User: How does a binder grip a surface where small strand residues and exposed leucines lie among charged side chains, many of them arginines? The target is a Microbacterium 3-hydroxyacyl-CoA dehydrogenase, and the design is a 64-residue minibinder.

Target: MPDAARRREIARHEQHTERFPSAFEKNPSSESPSPIEVFVGNMVRGVLEVVAGVRDPEQLARWMSEEVYRTLLTRTSLAARARSARRVQVYRVMHEIRSVRLSSPRDGAIEATVVVSGRMRTRAVALRLESIERRWRITALSLL

Starting binder: QTFAERAEEFIKLGKNFAMGMVGLLDDIGNPKTRRYLKKNLRDIRKVLREIGDDALFEKIRAAL

Folding the sequences together gives this model.
Amino acid sequence: MPDAARRREIARHEQHTERFPSAFEKNPSSESPSPIEVFVGNMVRGVLEVVAGVRDPEQLARWMSEEVYRTLLTRTSLAARARSARRVQVYRVMHEIRSVRLSSPRDGAIEATVVVSGRMRTRAVALRLESIERRWRITALSLL
Amino acid sequence: QTFAERAEEFIKLGKNFAMGMVGLLDDIGNPKTRRYLKKNLRDIRKVLREIGDDALFEKIRAAL
Repeated sequence: MPDAARRREIARHEQHTERFPSAFEKNPSSESPSPIEVFVGNMVRGVLEVVAGVRDPEQLARWMSEEVYRTLLTRTSLAARARSARRVQVYRVMHEIRSVRLSSPRDGAIEATVVVSGRMRTRAVALRLESIERRWRITALSLL
Repeated sequence: QTFAERAEEFIKLGKNFAMGMVGLLDDIGNPKTRRYLKKNLRDIRKVLREIGDDALFEKIRAAL
């Protein structure tokens, strides 16, 4: 009985795509964030870093549907052009996750709303995660 | 893209707009968050009215 292969570390690392804690009620004031909340926060930071020009979008591709990835590339390209037009340097990007709210509209789907604070402003980010072929992928993404 | 256009996309993601507004309201102590809510208050009102959550709008207005 290989109890070792079920190490929490391996399960955490590997199970982002299969096992999520309950998502029907969400209180961001929990003492520690759940694994799904950590994943969502990391994805939001990653997306904002890509748009800011400090992260390679290919690093996120495996967690996105093709449509979301294509949209991310378009948004990133537009943002890069806007920075170039204003001669704005790419700064170190620092984003603080202020809260993560989750709901499960149906089995196999999670909707997440994230409040994130950056250098200049706070904004809300919405994600939809769907289990596709036993893996969780972002199938919708909107930045408010 | 305007705030109103982004809000339309959020509404398509179910309850995410209202949940986003609750999250921003819970963060009201942050000056950047307060500024963001003030800047977009008219559009926020329109969207919350559209989805039937006038009570949330009044909470936001009262906090500003």

Advisor: It has to cover nonpolar surface while leaving polar groups with partners or access to water. All structures and binding effects here are computed rather than measured, and may be mistaken.

User: Binder Met19, in helix 2, rests against target Arg101 and Thr113. What is the net effect of Met19→Val on binding?

Advisor: No net effect is predicted, so the starting design remains the running best. Valine reaches the same two residues, apparently making the extra length unnecessary in this pose.

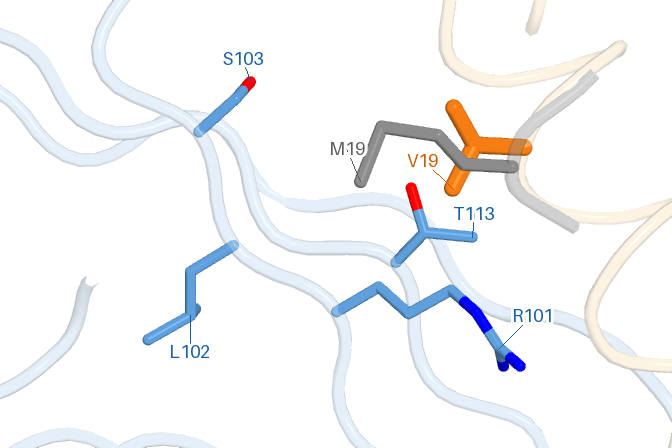
Met19→Val near target Arg101 and Thr113, with the old side chain gray, the new one orange and target residues blue. Each close-up shows one of several predicted models, with close polar atoms joined by dashes; the text counts only contacts that most of the models share.

User: Binder Thr33, in helix 3, touches and hydrogen-bonds to target Thr122. Is Thr33→Val an improvement or a regression?

Advisor: A large predicted regression, with no reliable placement of the binder. Valine has a similar shape but no hydroxyl, which suggests the hydrogen bond matters.

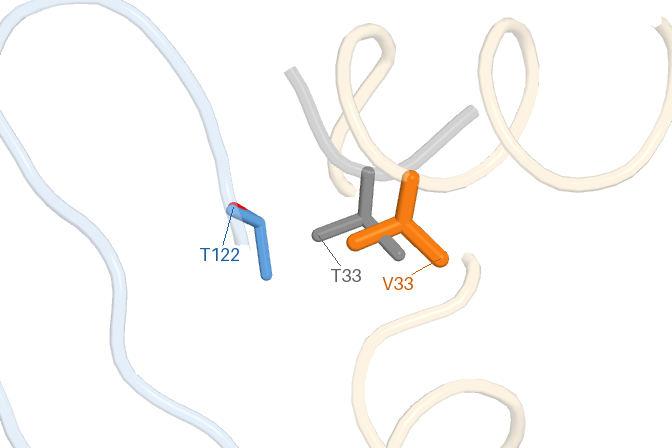
Thr33→Val beside target Thr122.

User: Binder Phe10, in helix 1, covers target Ala124 through Ala126 and Ser142 through Leu144. Is binding better after Phe10→Ser?

Advisor: No, it is predicted to be far worse, and the pose becomes uncertain. Serine is probably too small to replace a ring spanning two strands.

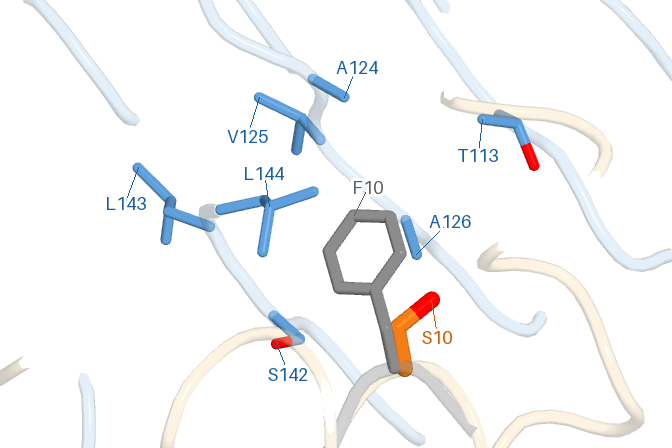
Phe10→Ser, laid onto the earlier pose, near target Ala124, Ala126 and Leu144.

User: Would you expect Phe10→Tyr, on that same patch, to help the binder engage?

Advisor: Yes, it should help, and this mutant becomes the running best. Tyrosine keeps only the Leu144 contact, while binder Lys15 gains a salt bridge to target Glu111. Binder Phe3 and Arg6 leave Leu144, and Arg6 bonds to the target's Leu143 backbone but nears its Arg75. The gain may come from this rearrangement more than from the ring itself.

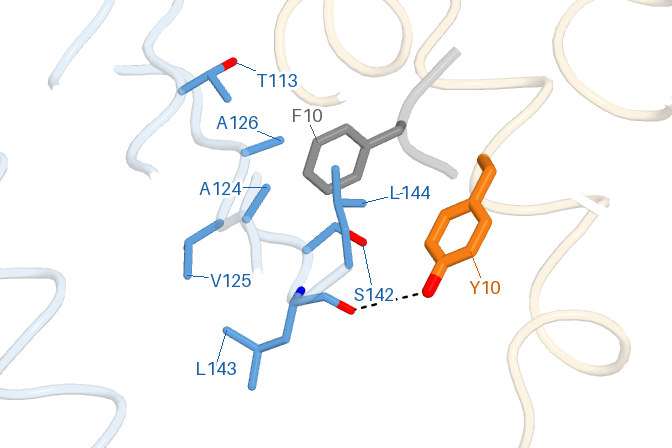
Phe10→Tyr near target Ala124, Leu143 and Leu144.

User: Binder Asp26, in helix 2, forms a salt bridge with target Arg101. What is the expected outcome of Asp26→Ser?

Advisor: Probably much diminished binding. Serine hardly reaches Arg101, and the binder's Lys15 bridge also disappears, so the carboxylate may help position the whole helix.

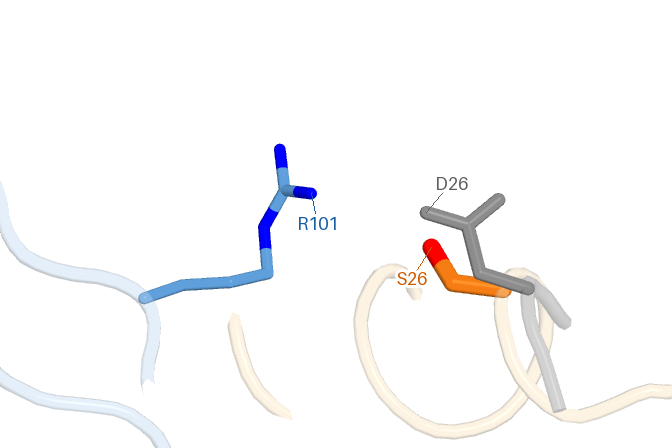
Asp26→Ser beside target Arg101.

User: Binder Gly20, in helix 2, just grazes target Thr113, Ala124 and Leu144. What net effect does Gly20→Phe have?

Advisor: A large predicted loss, with no convincing pose. The helix likely lies too close to the target here to admit a ring.

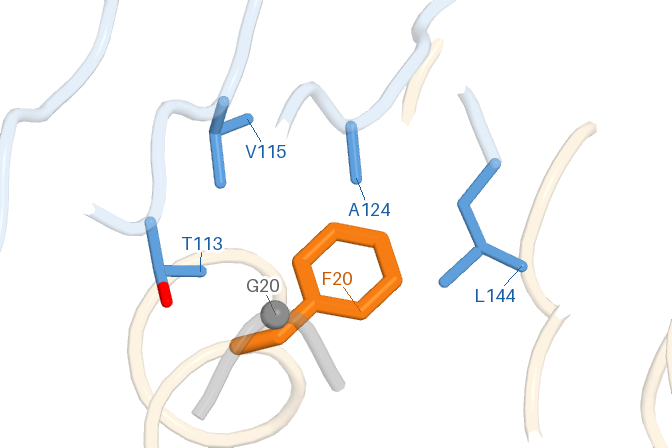
Gly20→Phe among target Thr113, Val115, Ala124 and Leu144.

User: Binder Asp27, in helix 2, pairs with target Arg98 and touches Val115. Is Asp27→Glu an improvement or a regression?

Advisor: A regression, as modelled. The Arg98 salt bridge survives, but the Val115 contact and the binder's Lys15 bridge go, while binder Asn16 meets target Glu111. The added length may nudge the helix aside.

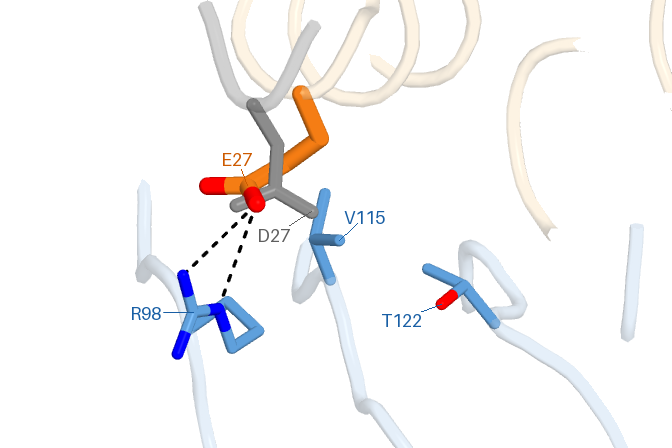
Asp27→Glu near target Arg98 and Val115.

User: Binder Lys15, in helix 2, makes that bridge to target Glu111. Is binding better after Lys15→Arg, or not?

Advisor: It is predicted to be far worse, and no dependable pose emerges. The charge is unchanged, so perhaps arginine's broad tip fits poorly, but the contacts don't settle it.

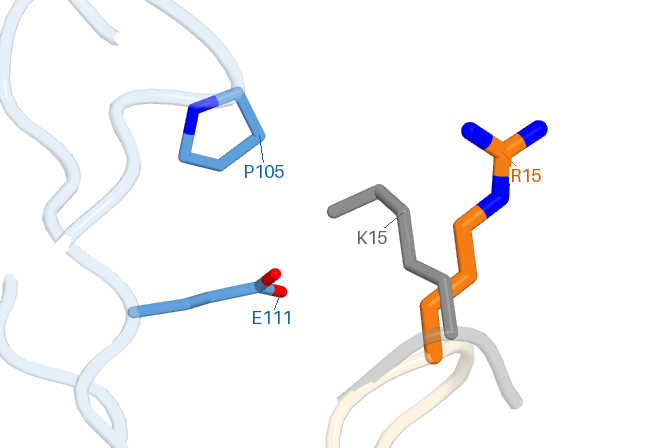
Lys15→Arg near target Pro105 and Glu111.

User: Back at binder Thr33, the partner of target Thr122, would you expect Thr33→Leu to help?

Advisor: No, it should hinder engagement severely, and the binder again lacks a clear position. Both nonpolar replacements fare badly despite their different sizes, which points to the missing hydroxyl.

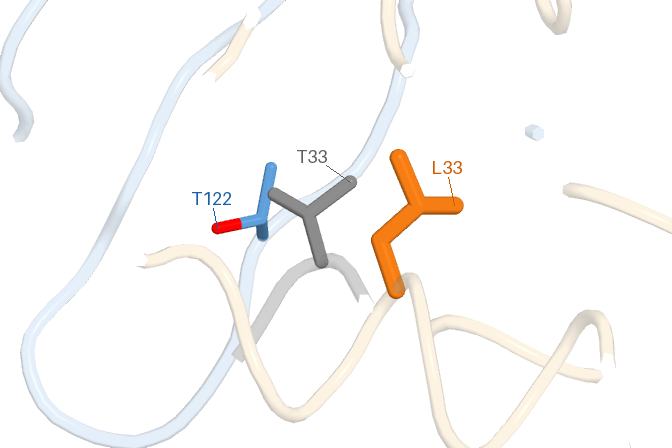
Thr33→Leu, laid onto the earlier pose, beside target Thr122.

User: Binder Asn16, in helix 2, hydrogen-bonds to target Thr113. What outcome is expected from Asn16→Leu?

Advisor: Improved binding is expected, and the swap joins Tyr10 in the running best. Leucine nestles against target Ala126, Leu127, Ala140 and Leu141, and burying that nonpolar patch likely outweighs the lost bond. Binder Glu9 also gains a salt bridge to target Arg75, and binder Met19 and Met21 reach target Ala126 and Leu144 respectively, though binder Arg6 loses its backbone partner.

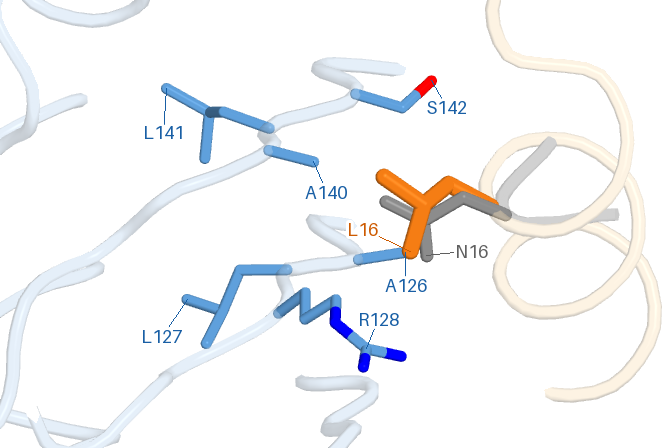
Asn16→Leu, with the old binder laid onto the new pose, near target Ala126, Leu127, Ala140 and Leu141.

User: Binder Phe17, in helix 2, leans on target Leu144. What is the net effect of Phe17→Met?

Advisor: A net loss in predicted binding. Methionine only brushes target Ser142 and Leu144, so a flexible chain seems to cover the leucine less well than a flat ring.

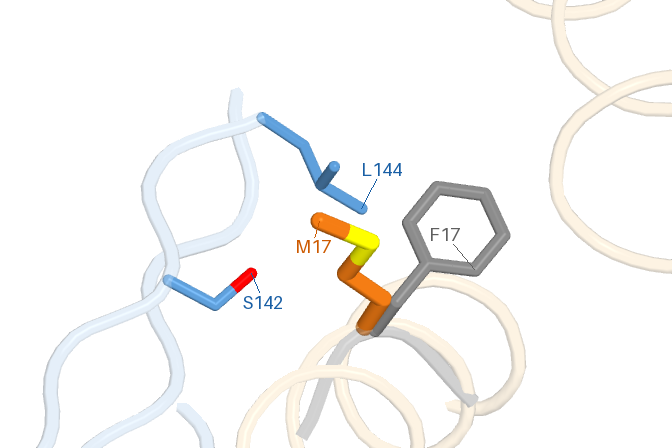
Phe17→Met near target Ser142 and Leu144.

User: Binder Arg6, in helix 1, touches target Arg75 and lies near Arg121, both like charges. Is Arg6→Lys an improvement or a regression?

Advisor: Neither; it is predicted to perform on par, so Arg6 stays. Lysine leaves Arg75 but remains near Arg121, and reduced repulsion may offset the lost packing.

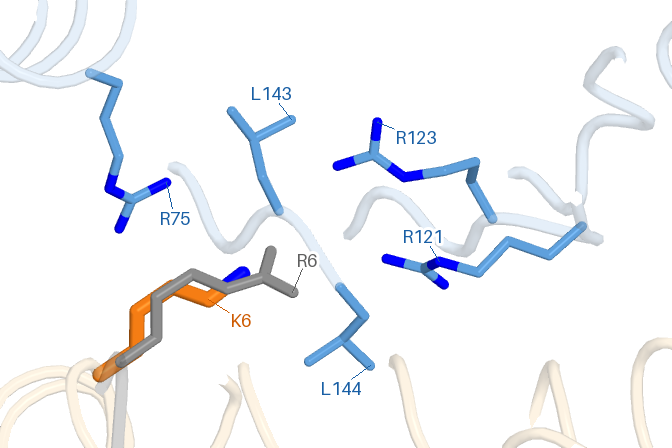
Arg6→Lys near target Arg75, Arg121 and Arg123.

User: Binder Leu16 occupies the patch around target Ala126 and Leu141. Is binding better after Leu16→Ser?

Advisor: No, the prediction is far worse. Serine makes only glancing contacts and the binder shifts, breaking its Lys15 bridge and a bond that its Tyr10 now makes to the target's Leu143 backbone. New packing by binder Leu13 and Leu24 does not compensate. Like asparagine, serine presumably lacks the nonpolar bulk this patch favors.

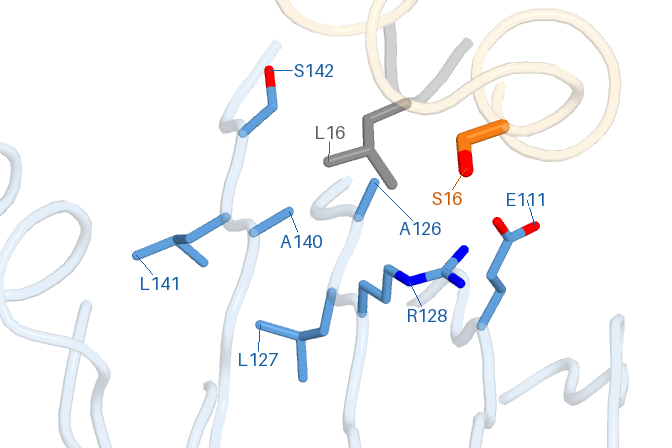
Leu16→Ser near target Glu111, Ala126 and Leu141.

User: Binder Glu9, in helix 1, pairs with target Arg75. Would you expect Glu9→Leu to help?

Advisor: No, it should hinder engagement greatly. Leucine merely skims target Glu67, and the loss of the salt bridge is the likely cause.

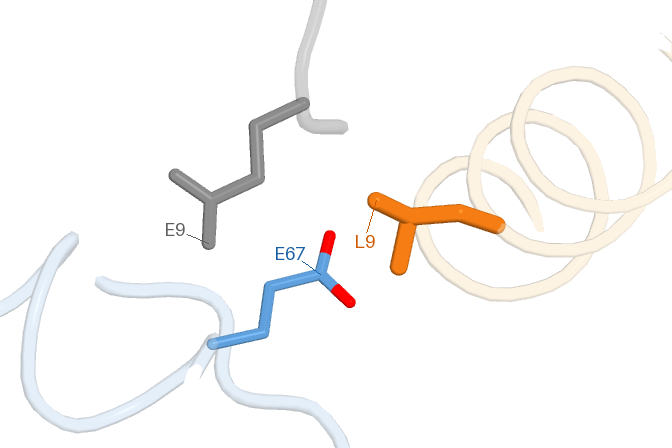
Glu9→Leu, with the old binder laid onto the new pose, beside target Glu67.

User: Binder Met19 now lies against target Glu111, Ala112 and Ala126. What is the expected outcome of Met19→Val in this setting?

Advisor: Probably much diminished binding. Valine loses that packing and makes just a backbone hydrogen bond with target Thr113. The same swap is neutral in the starting design, so methionine's reach seems to matter once its neighbors change.

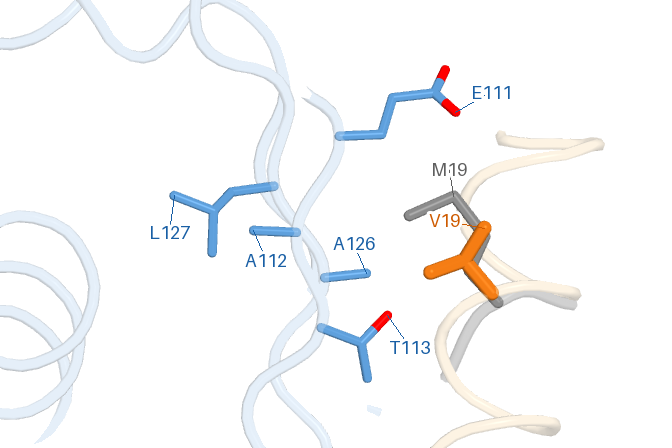
Met19→Val near target Glu111, Ala112, Thr113 and Ala126.

User: Binder Leu13, in helix 1, contacts target Ser142. What is the net effect of Leu13→Gln?

Advisor: A net gain in predicted binding, making this mutant the running best. Glutamine keeps the contact and adds hydrogen bonds to Ser142 and the target's Leu141 backbone, although binder Met19 lets go of target Ala112. The amide probably satisfies polar groups that leucine can only cover.

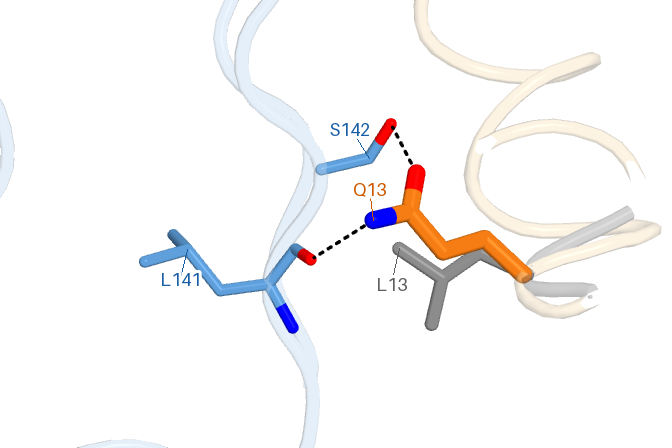
Leu13→Gln beside target Leu141 and Ser142.

User: Which design is best overall?

Advisor: The one carrying Phe10→Tyr/Leu13→Gln/Asn16→Leu. It is predicted to bind far better than the start, with a confidently modelled interface.

Final binder: QTFAERAEEYIKQGKLFAMGMVGLLDDIGNPKTRRYLKKNLRDIRKVLREIGDDALFEKIRAAL

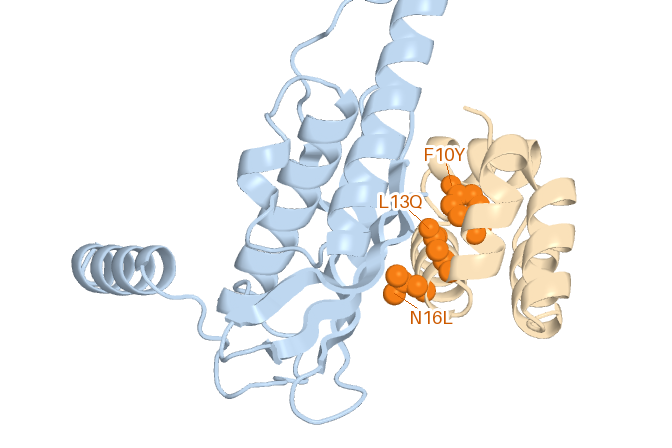
The final complex, with the target pale blue, the binder pale orange and the side chains that differ from the start as orange spheres.

User: What does this target want from a binder?

Advisor: The predictions favor a nonpolar center with polar partners around it. Binder Leu16 and Met19 cover the area around target Ala126, and binder Phe17 covers target Leu144. The binder does best with tyrosine at 10, an amide at 13 facing target Leu141 and Ser142, and a hydroxyl at 33 facing target Thr122. Binder Glu9, Lys15, Asp26 and Asp27 pair with target Arg75, Glu111, Arg101 and Arg98, respectively.

They disfavor bulk at binder Gly20, shrinking the central side chains, and removing the acids or the Thr33 hydroxyl. Even swaps that preserve charge are predicted to cost binding at 15 and 27, so length and shape appear to matter alongside charge.